A helical minibinder against the 24 kDa subunit of NADH dehydrogenase

The binder covered a surface formed by a helix, the edge of a strand and two loops, with two phenylalanines among its side chains. The target was the 24 kDa subunit of respiratory-chain NADH dehydrogenase from Bacillota. All structures and binding effects here were model predictions, and experiments might show otherwise.

Target sequence: MLIIQVCVGSSCFLRGSKKIITEIERLIAEFQLGDKILLKGCFCHEKCTGGVTVTAGEKFFTGVTPQDVEELFKQKILPAIKGDTECL

Starting binder, 68 residues: SREAERILRELARRLGDEELERLARRIIEEGDEEAFYRFLKIVERLAIKRGDEEAEELAFLLVKAYPN

The binder made contact mainly through its third helix, which lay against target Ser10, Phe13, Leu14 and Phe43, and its fourth, which ran from target Phe43 across the strand to Lys18 and Glu25. Each candidate was made by mutating the best design so far.

The first candidate, with lysine 41 to threonine, glutamate 44 to serine and alanine 59 to phenylalanine, was predicted to bind more weakly than the starting design. It could not be placed reliably on the target. Glu44 had hydrogen-bonded to target Ser10, which Lys41 also touched, and Ala59 had sat against target Phe43. Serine may have been too short, or phenylalanine too bulky.

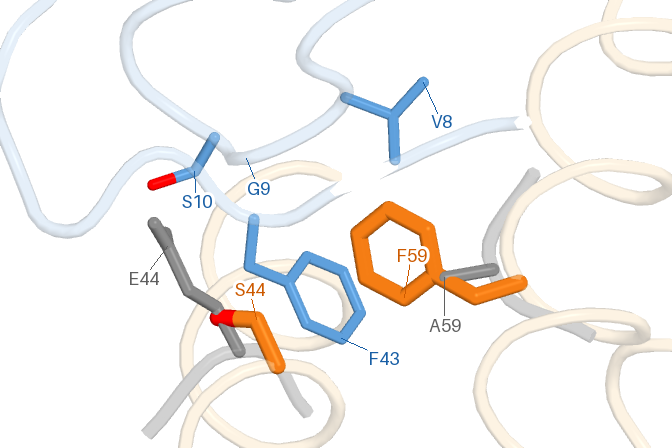
Glutamate 44 to serine and alanine 59 to phenylalanine near target Ser10 and Phe43, with old side chains gray, new ones orange and target residues blue. Dashes in these pictures mark polar contacts in a single prediction; the text counts only contacts that most of the models share.

The model estimated that leucine 40 to valine, glutamate 44 to lysine and glutamate 57 to asparagine diminished binding. Again the binding position was uncertain. Lysine could not accept hydrogen bonds as Glu44 had, and valine shortened a side chain that had met target Ser10 and Phe13. Glu57 had only grazed target Lys40.

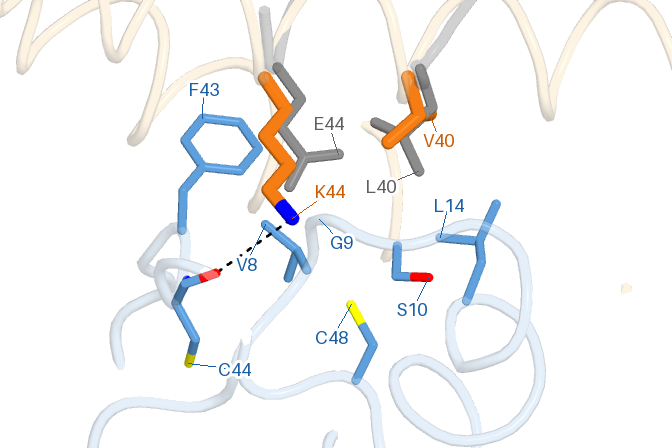
Glutamate 44 to lysine and leucine 40 to valine beside target Gly9, Ser10 and Phe43.

After tyrosine 37 to phenylalanine and phenylalanine 60 to valine, predicted binding moved downward, and no dependable arrangement emerged. Tyr37 had rested on target Ser10 and Leu14, while Phe60 had spanned target Ile21, Leu39, Lys40 and Gly41. Losing that broad ring was plausibly costlier than losing a hydroxyl.

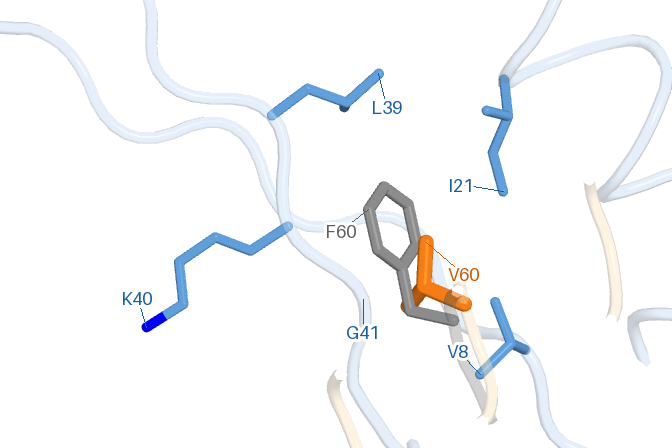
Phenylalanine 60 to valine beside target Ile21, Leu39, Lys40 and Gly41.

For glutamate 56 to tyrosine with glutamate 57 to methionine, the computed direction of binding was downward. Glu56 had touched target Cys42 and Phe43 and hydrogen-bonded to the latter's backbone. Tyrosine kept only the packing against Phe43, and Met57 found no lasting partner, suggesting that the lost backbone bond mattered.

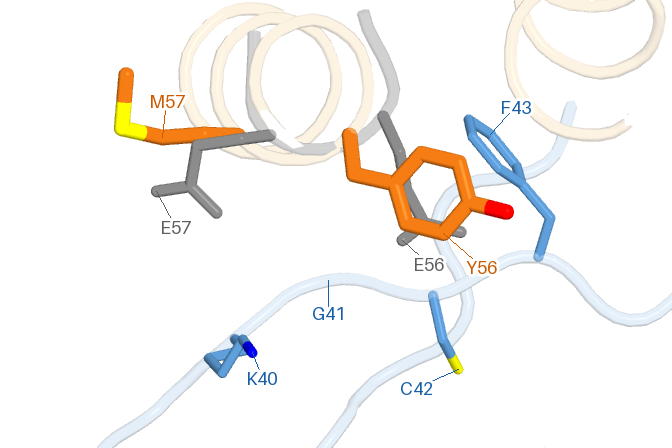
Glutamate 56 to tyrosine and glutamate 57 to methionine near target Lys40, Cys42 and Phe43.

Carrying leucine 40 to phenylalanine, glutamate 44 to tryptophan and lysine 64 to glutamate, the next candidate was expected to be a far weaker binder. Its placement was unreliable. Two large rings may have crowded the region around target Ser10, and an acid replaced the lysine that had formed a salt bridge with target Glu25.

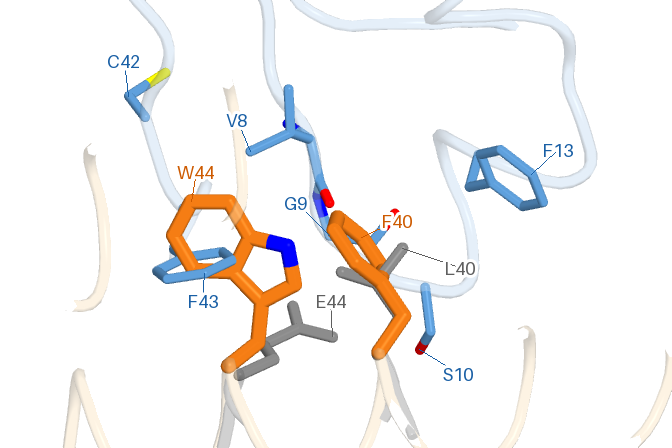
Glutamate 44 to tryptophan and leucine 40 to phenylalanine, laid onto the earlier design's pose, near target Ser10, Phe13 and Phe43.

Glutamate 5 to alanine, glutamate 33 to aspartate and lysine 49 to glutamate gave predicted binding roughly equivalent to that of the best design so far. None of these positions engaged the target steadily before or after, and the mutations were not kept.

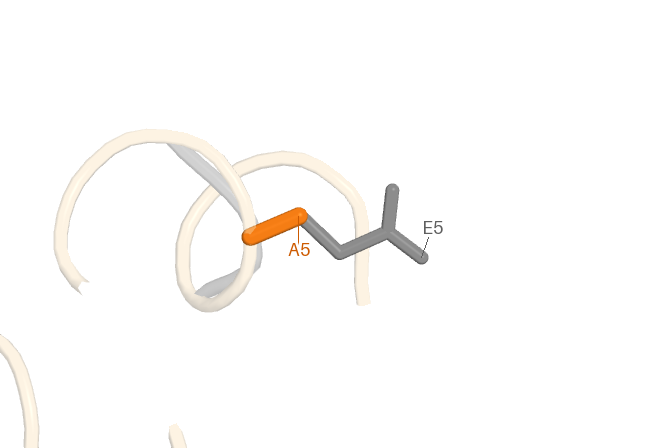
Glutamate 5 to alanine, with no target residue close enough to draw.

By the model's estimate, glutamate 56 to glycine with phenylalanine 60 to alanine reduced binding. Both small residues merely brushed the target, giving up the backbone bond to its Phe43 and the broad cover of its strand. Binder Lys64 also lost its backbone hydrogen bond to target Lys18, though it gained packing against Glu25.

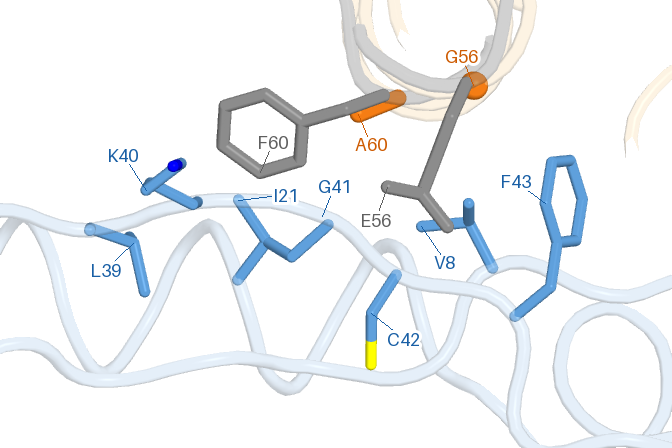
Phenylalanine 60 to alanine and glutamate 56 to glycine over target Ile21, Gly41 and Phe43.

With valine 63 to isoleucine and lysine 64 to serine, modelled binding fell. Ile63 kept valine's contacts with target Val8, Phe13 and Lys18 and added a backbone hydrogen bond to Lys18. Ser64, however, left target Ile21 and replaced the salt bridge to Glu25 with a hydrogen bond, probably a poorer substitute. Binder Leu40 also lost target Ser10.

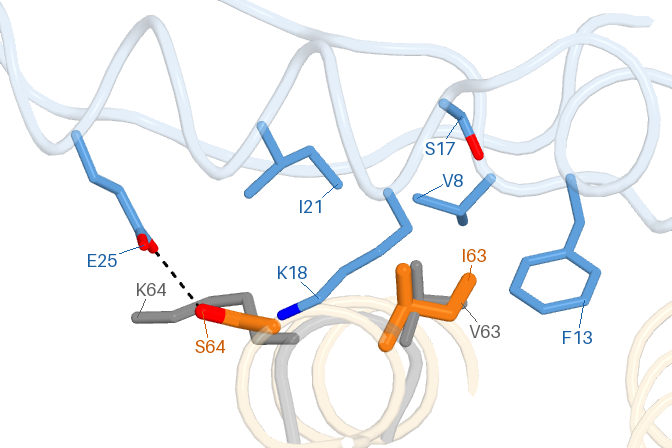
Valine 63 to isoleucine and lysine 64 to serine near target Lys18, Ile21 and Glu25.

For arginine 14 to histidine with tyrosine 37 to valine, the predicted direction was upward, and this candidate became the best design so far. Binder position 14 stayed off the interface. Val37 kept target Leu14 and exchanged Ser10 for Phe13, a nonpolar pair that may have suited a compact hydrophobic side chain. Binder Glu56 gained target Gly41, while Glu44 lost its bond to the Ser10 side chain but kept the one to its backbone.

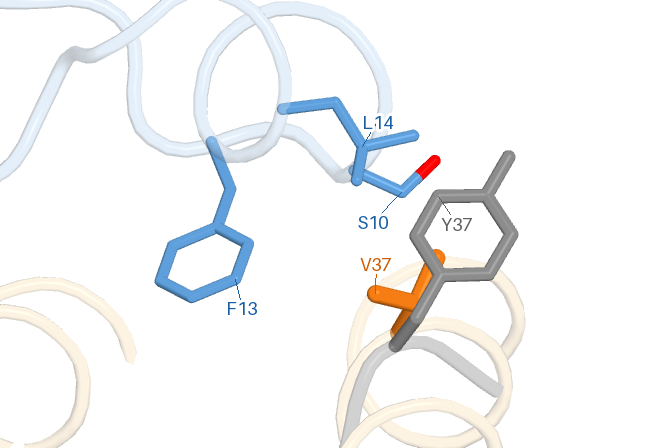
Tyrosine 37 to valine beside target Ser10, Phe13 and Leu14.

A candidate bearing valine 37 to leucine, leucine 40 to valine and valine 63 to asparagine was probably a weaker binder, according to the model. Leu37 retained valine's partners, but positions 40 and 63 both lost target Phe13. Val40 picked up target Gly9, and Asn63 hydrogen-bonded to target Ser17 and the Lys18 backbone, apparently too little to repay the lost nonpolar packing.

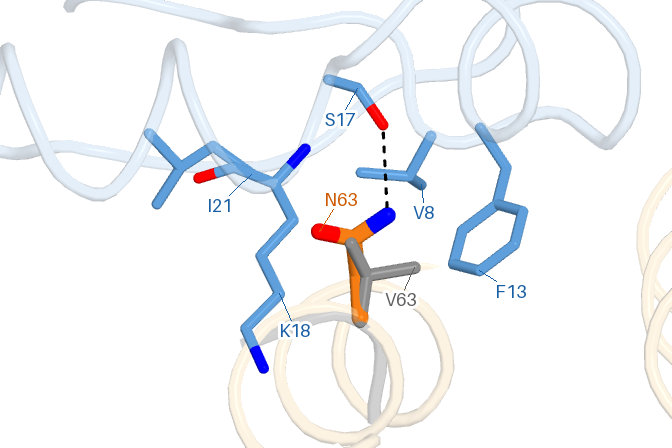
Valine 63 to asparagine among target Val8, Phe13, Ser17 and Lys18.

Glutamate 18 to arginine with leucine 20 to alanine was predicted to bind about as well as the best design so far. Both lay in the binder's second helix, without steady target contact in either form, and neither was retained.

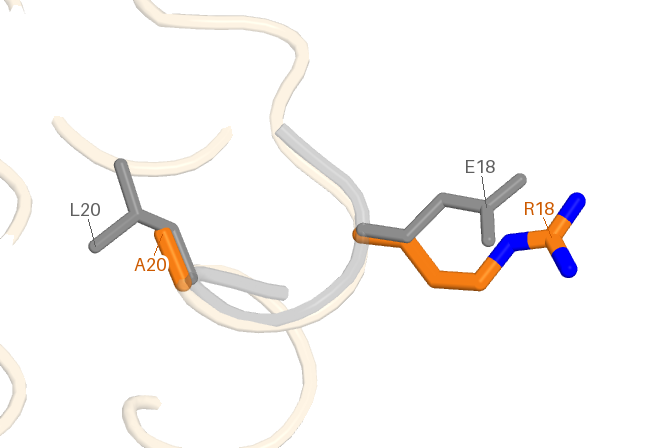
Glutamate 18 to arginine and leucine 20 to alanine, with no target residue near enough to show.

The model estimated that lysine 41 to glutamate with glutamate 44 to tyrosine greatly diminished binding. Position 41 still only skimmed target Ser10. Tyr44 kept target Phe43 but lost Gly9 and the bond to the Ser10 backbone, the likelier source of the damage. Binder Ile48 and Glu56 also lost target His45 and Gly41, respectively.

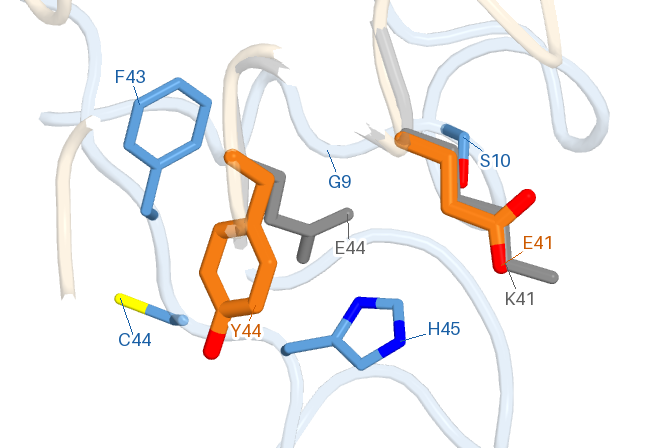
Glutamate 44 to tyrosine and lysine 41 to glutamate near target Gly9, Ser10 and Phe43.

Following arginine 50 to threonine and valine 63 to isoleucine, computed binding declined. Position 50 had no steady contact, and Ile63 met the same target residues as valine. Yet binder Glu56 lost target Gly41 and its bond to the Phe43 backbone, and Ala59 lost Phe43. The extra methyl group may have shifted the fourth helix, though it was never tested alone.

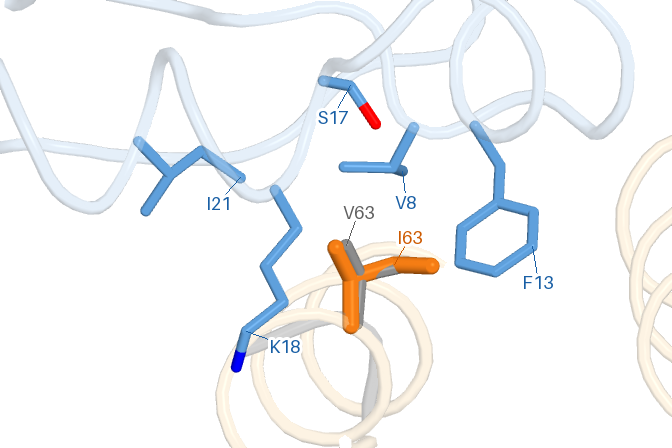
Valine 63 to isoleucine beside target Val8, Phe13 and Lys18.

For lysine 41 to aspartate, isoleucine 42 to arginine and asparagine 68 to glutamine, the predicted trend was upward, and all three were carried forward. Asp41 touched and hydrogen-bonded to target Ser10, which lysine had by then only grazed. The longer Gln68 settled against target Phe13 and Lys18, where asparagine had scarcely reached Lys18. Either could have helped, while Arg42 made no steady contact. Binder Leu40 gained target Gly9, and Glu56 lost Gly41.

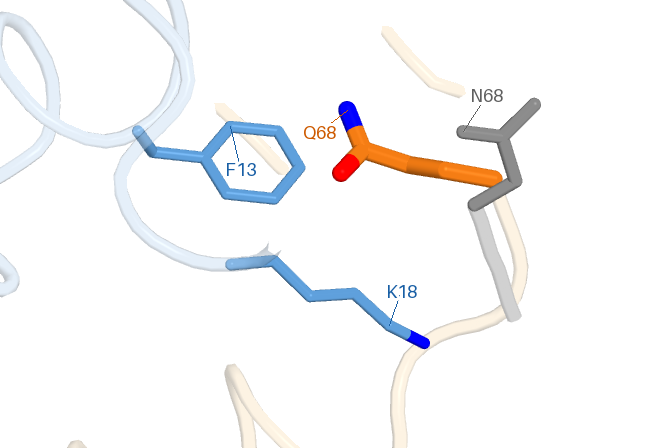
Asparagine 68 to glutamine beside target Phe13 and Lys18.

Carrying isoleucine 27 to valine and glutamate 57 to arginine, the next candidate was expected to be a stronger binder and became the best design so far. Neither position held the target steadily before or after. Binder Glu56 regained target Gly41, but the contacts otherwise left the gain unexplained.

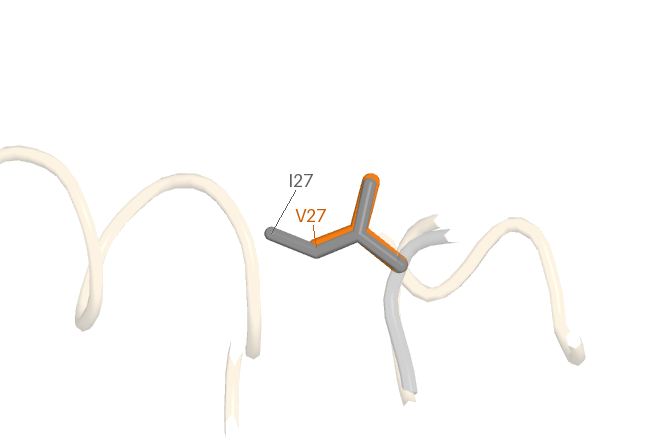
Isoleucine 27 to valine, with no target residue close enough to draw.

Aspartate 41 to threonine with valine 43 to glutamate gave weaker predicted binding than the best design so far. Thr41 kept a hydrogen bond to target Ser10 but lost the packing, and binder Leu40 lost target Gly9, although Phe60 gained Val8. Binder position 43 still only brushed target Phe43, so the cost may have come from looser packing near Ser10 or from placing a charge at a formerly hydrophobic site.

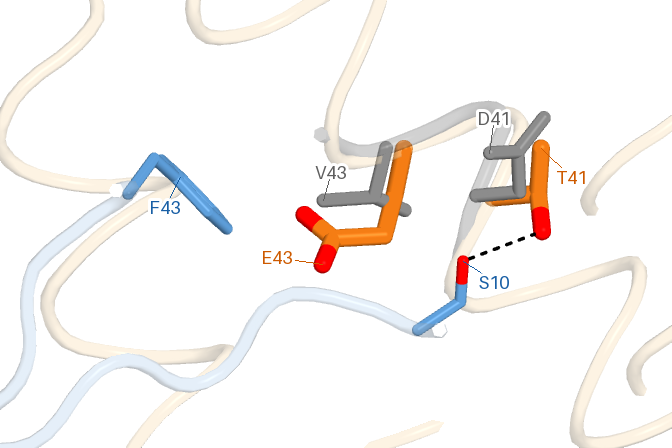
Aspartate 41 to threonine and valine 43 to glutamate near target Ser10 and Phe43.

The best design overall combined His14, Val27, Val37, Asp41, Arg42, Arg57 and Gln68. It had a confidently modelled interface and was predicted to bind far better than the starting design.

Final sequence: SREAERILRELARHLGDEELERLARRVIEEGDEEAFVRFLDRVERLAIKRGDEEAERLAFLLVKAYPQ

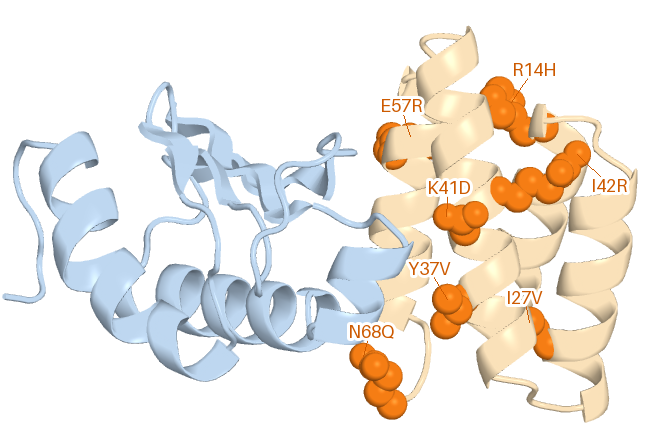
The final complex, with the target pale blue, the binder pale orange and side chains that differ from the start as orange spheres.

The predictions favored a binder that enclosed target Phe13 with Phe36, Val37, Leu40, Val63, Tyr66 and Gln68, and target Phe43 with Ala47, Ile48 and Ala59. They favored glutamates at binder positions 44 and 56 to accept hydrogen bonds from the backbone of target Ser10 and Phe43, with a short acid at 41 also engaging Ser10. A broad aromatic ring at binder position 60 covered the strand, and lysine at 64 paired with target Glu25. Because mutations always came in groups, these individual preferences remained inferences. On that evidence, the changes to avoid were replacing either glutamate, shrinking Phe60, resizing Leu40, making Val63 larger or polar, and removing the positive charge of Lys64.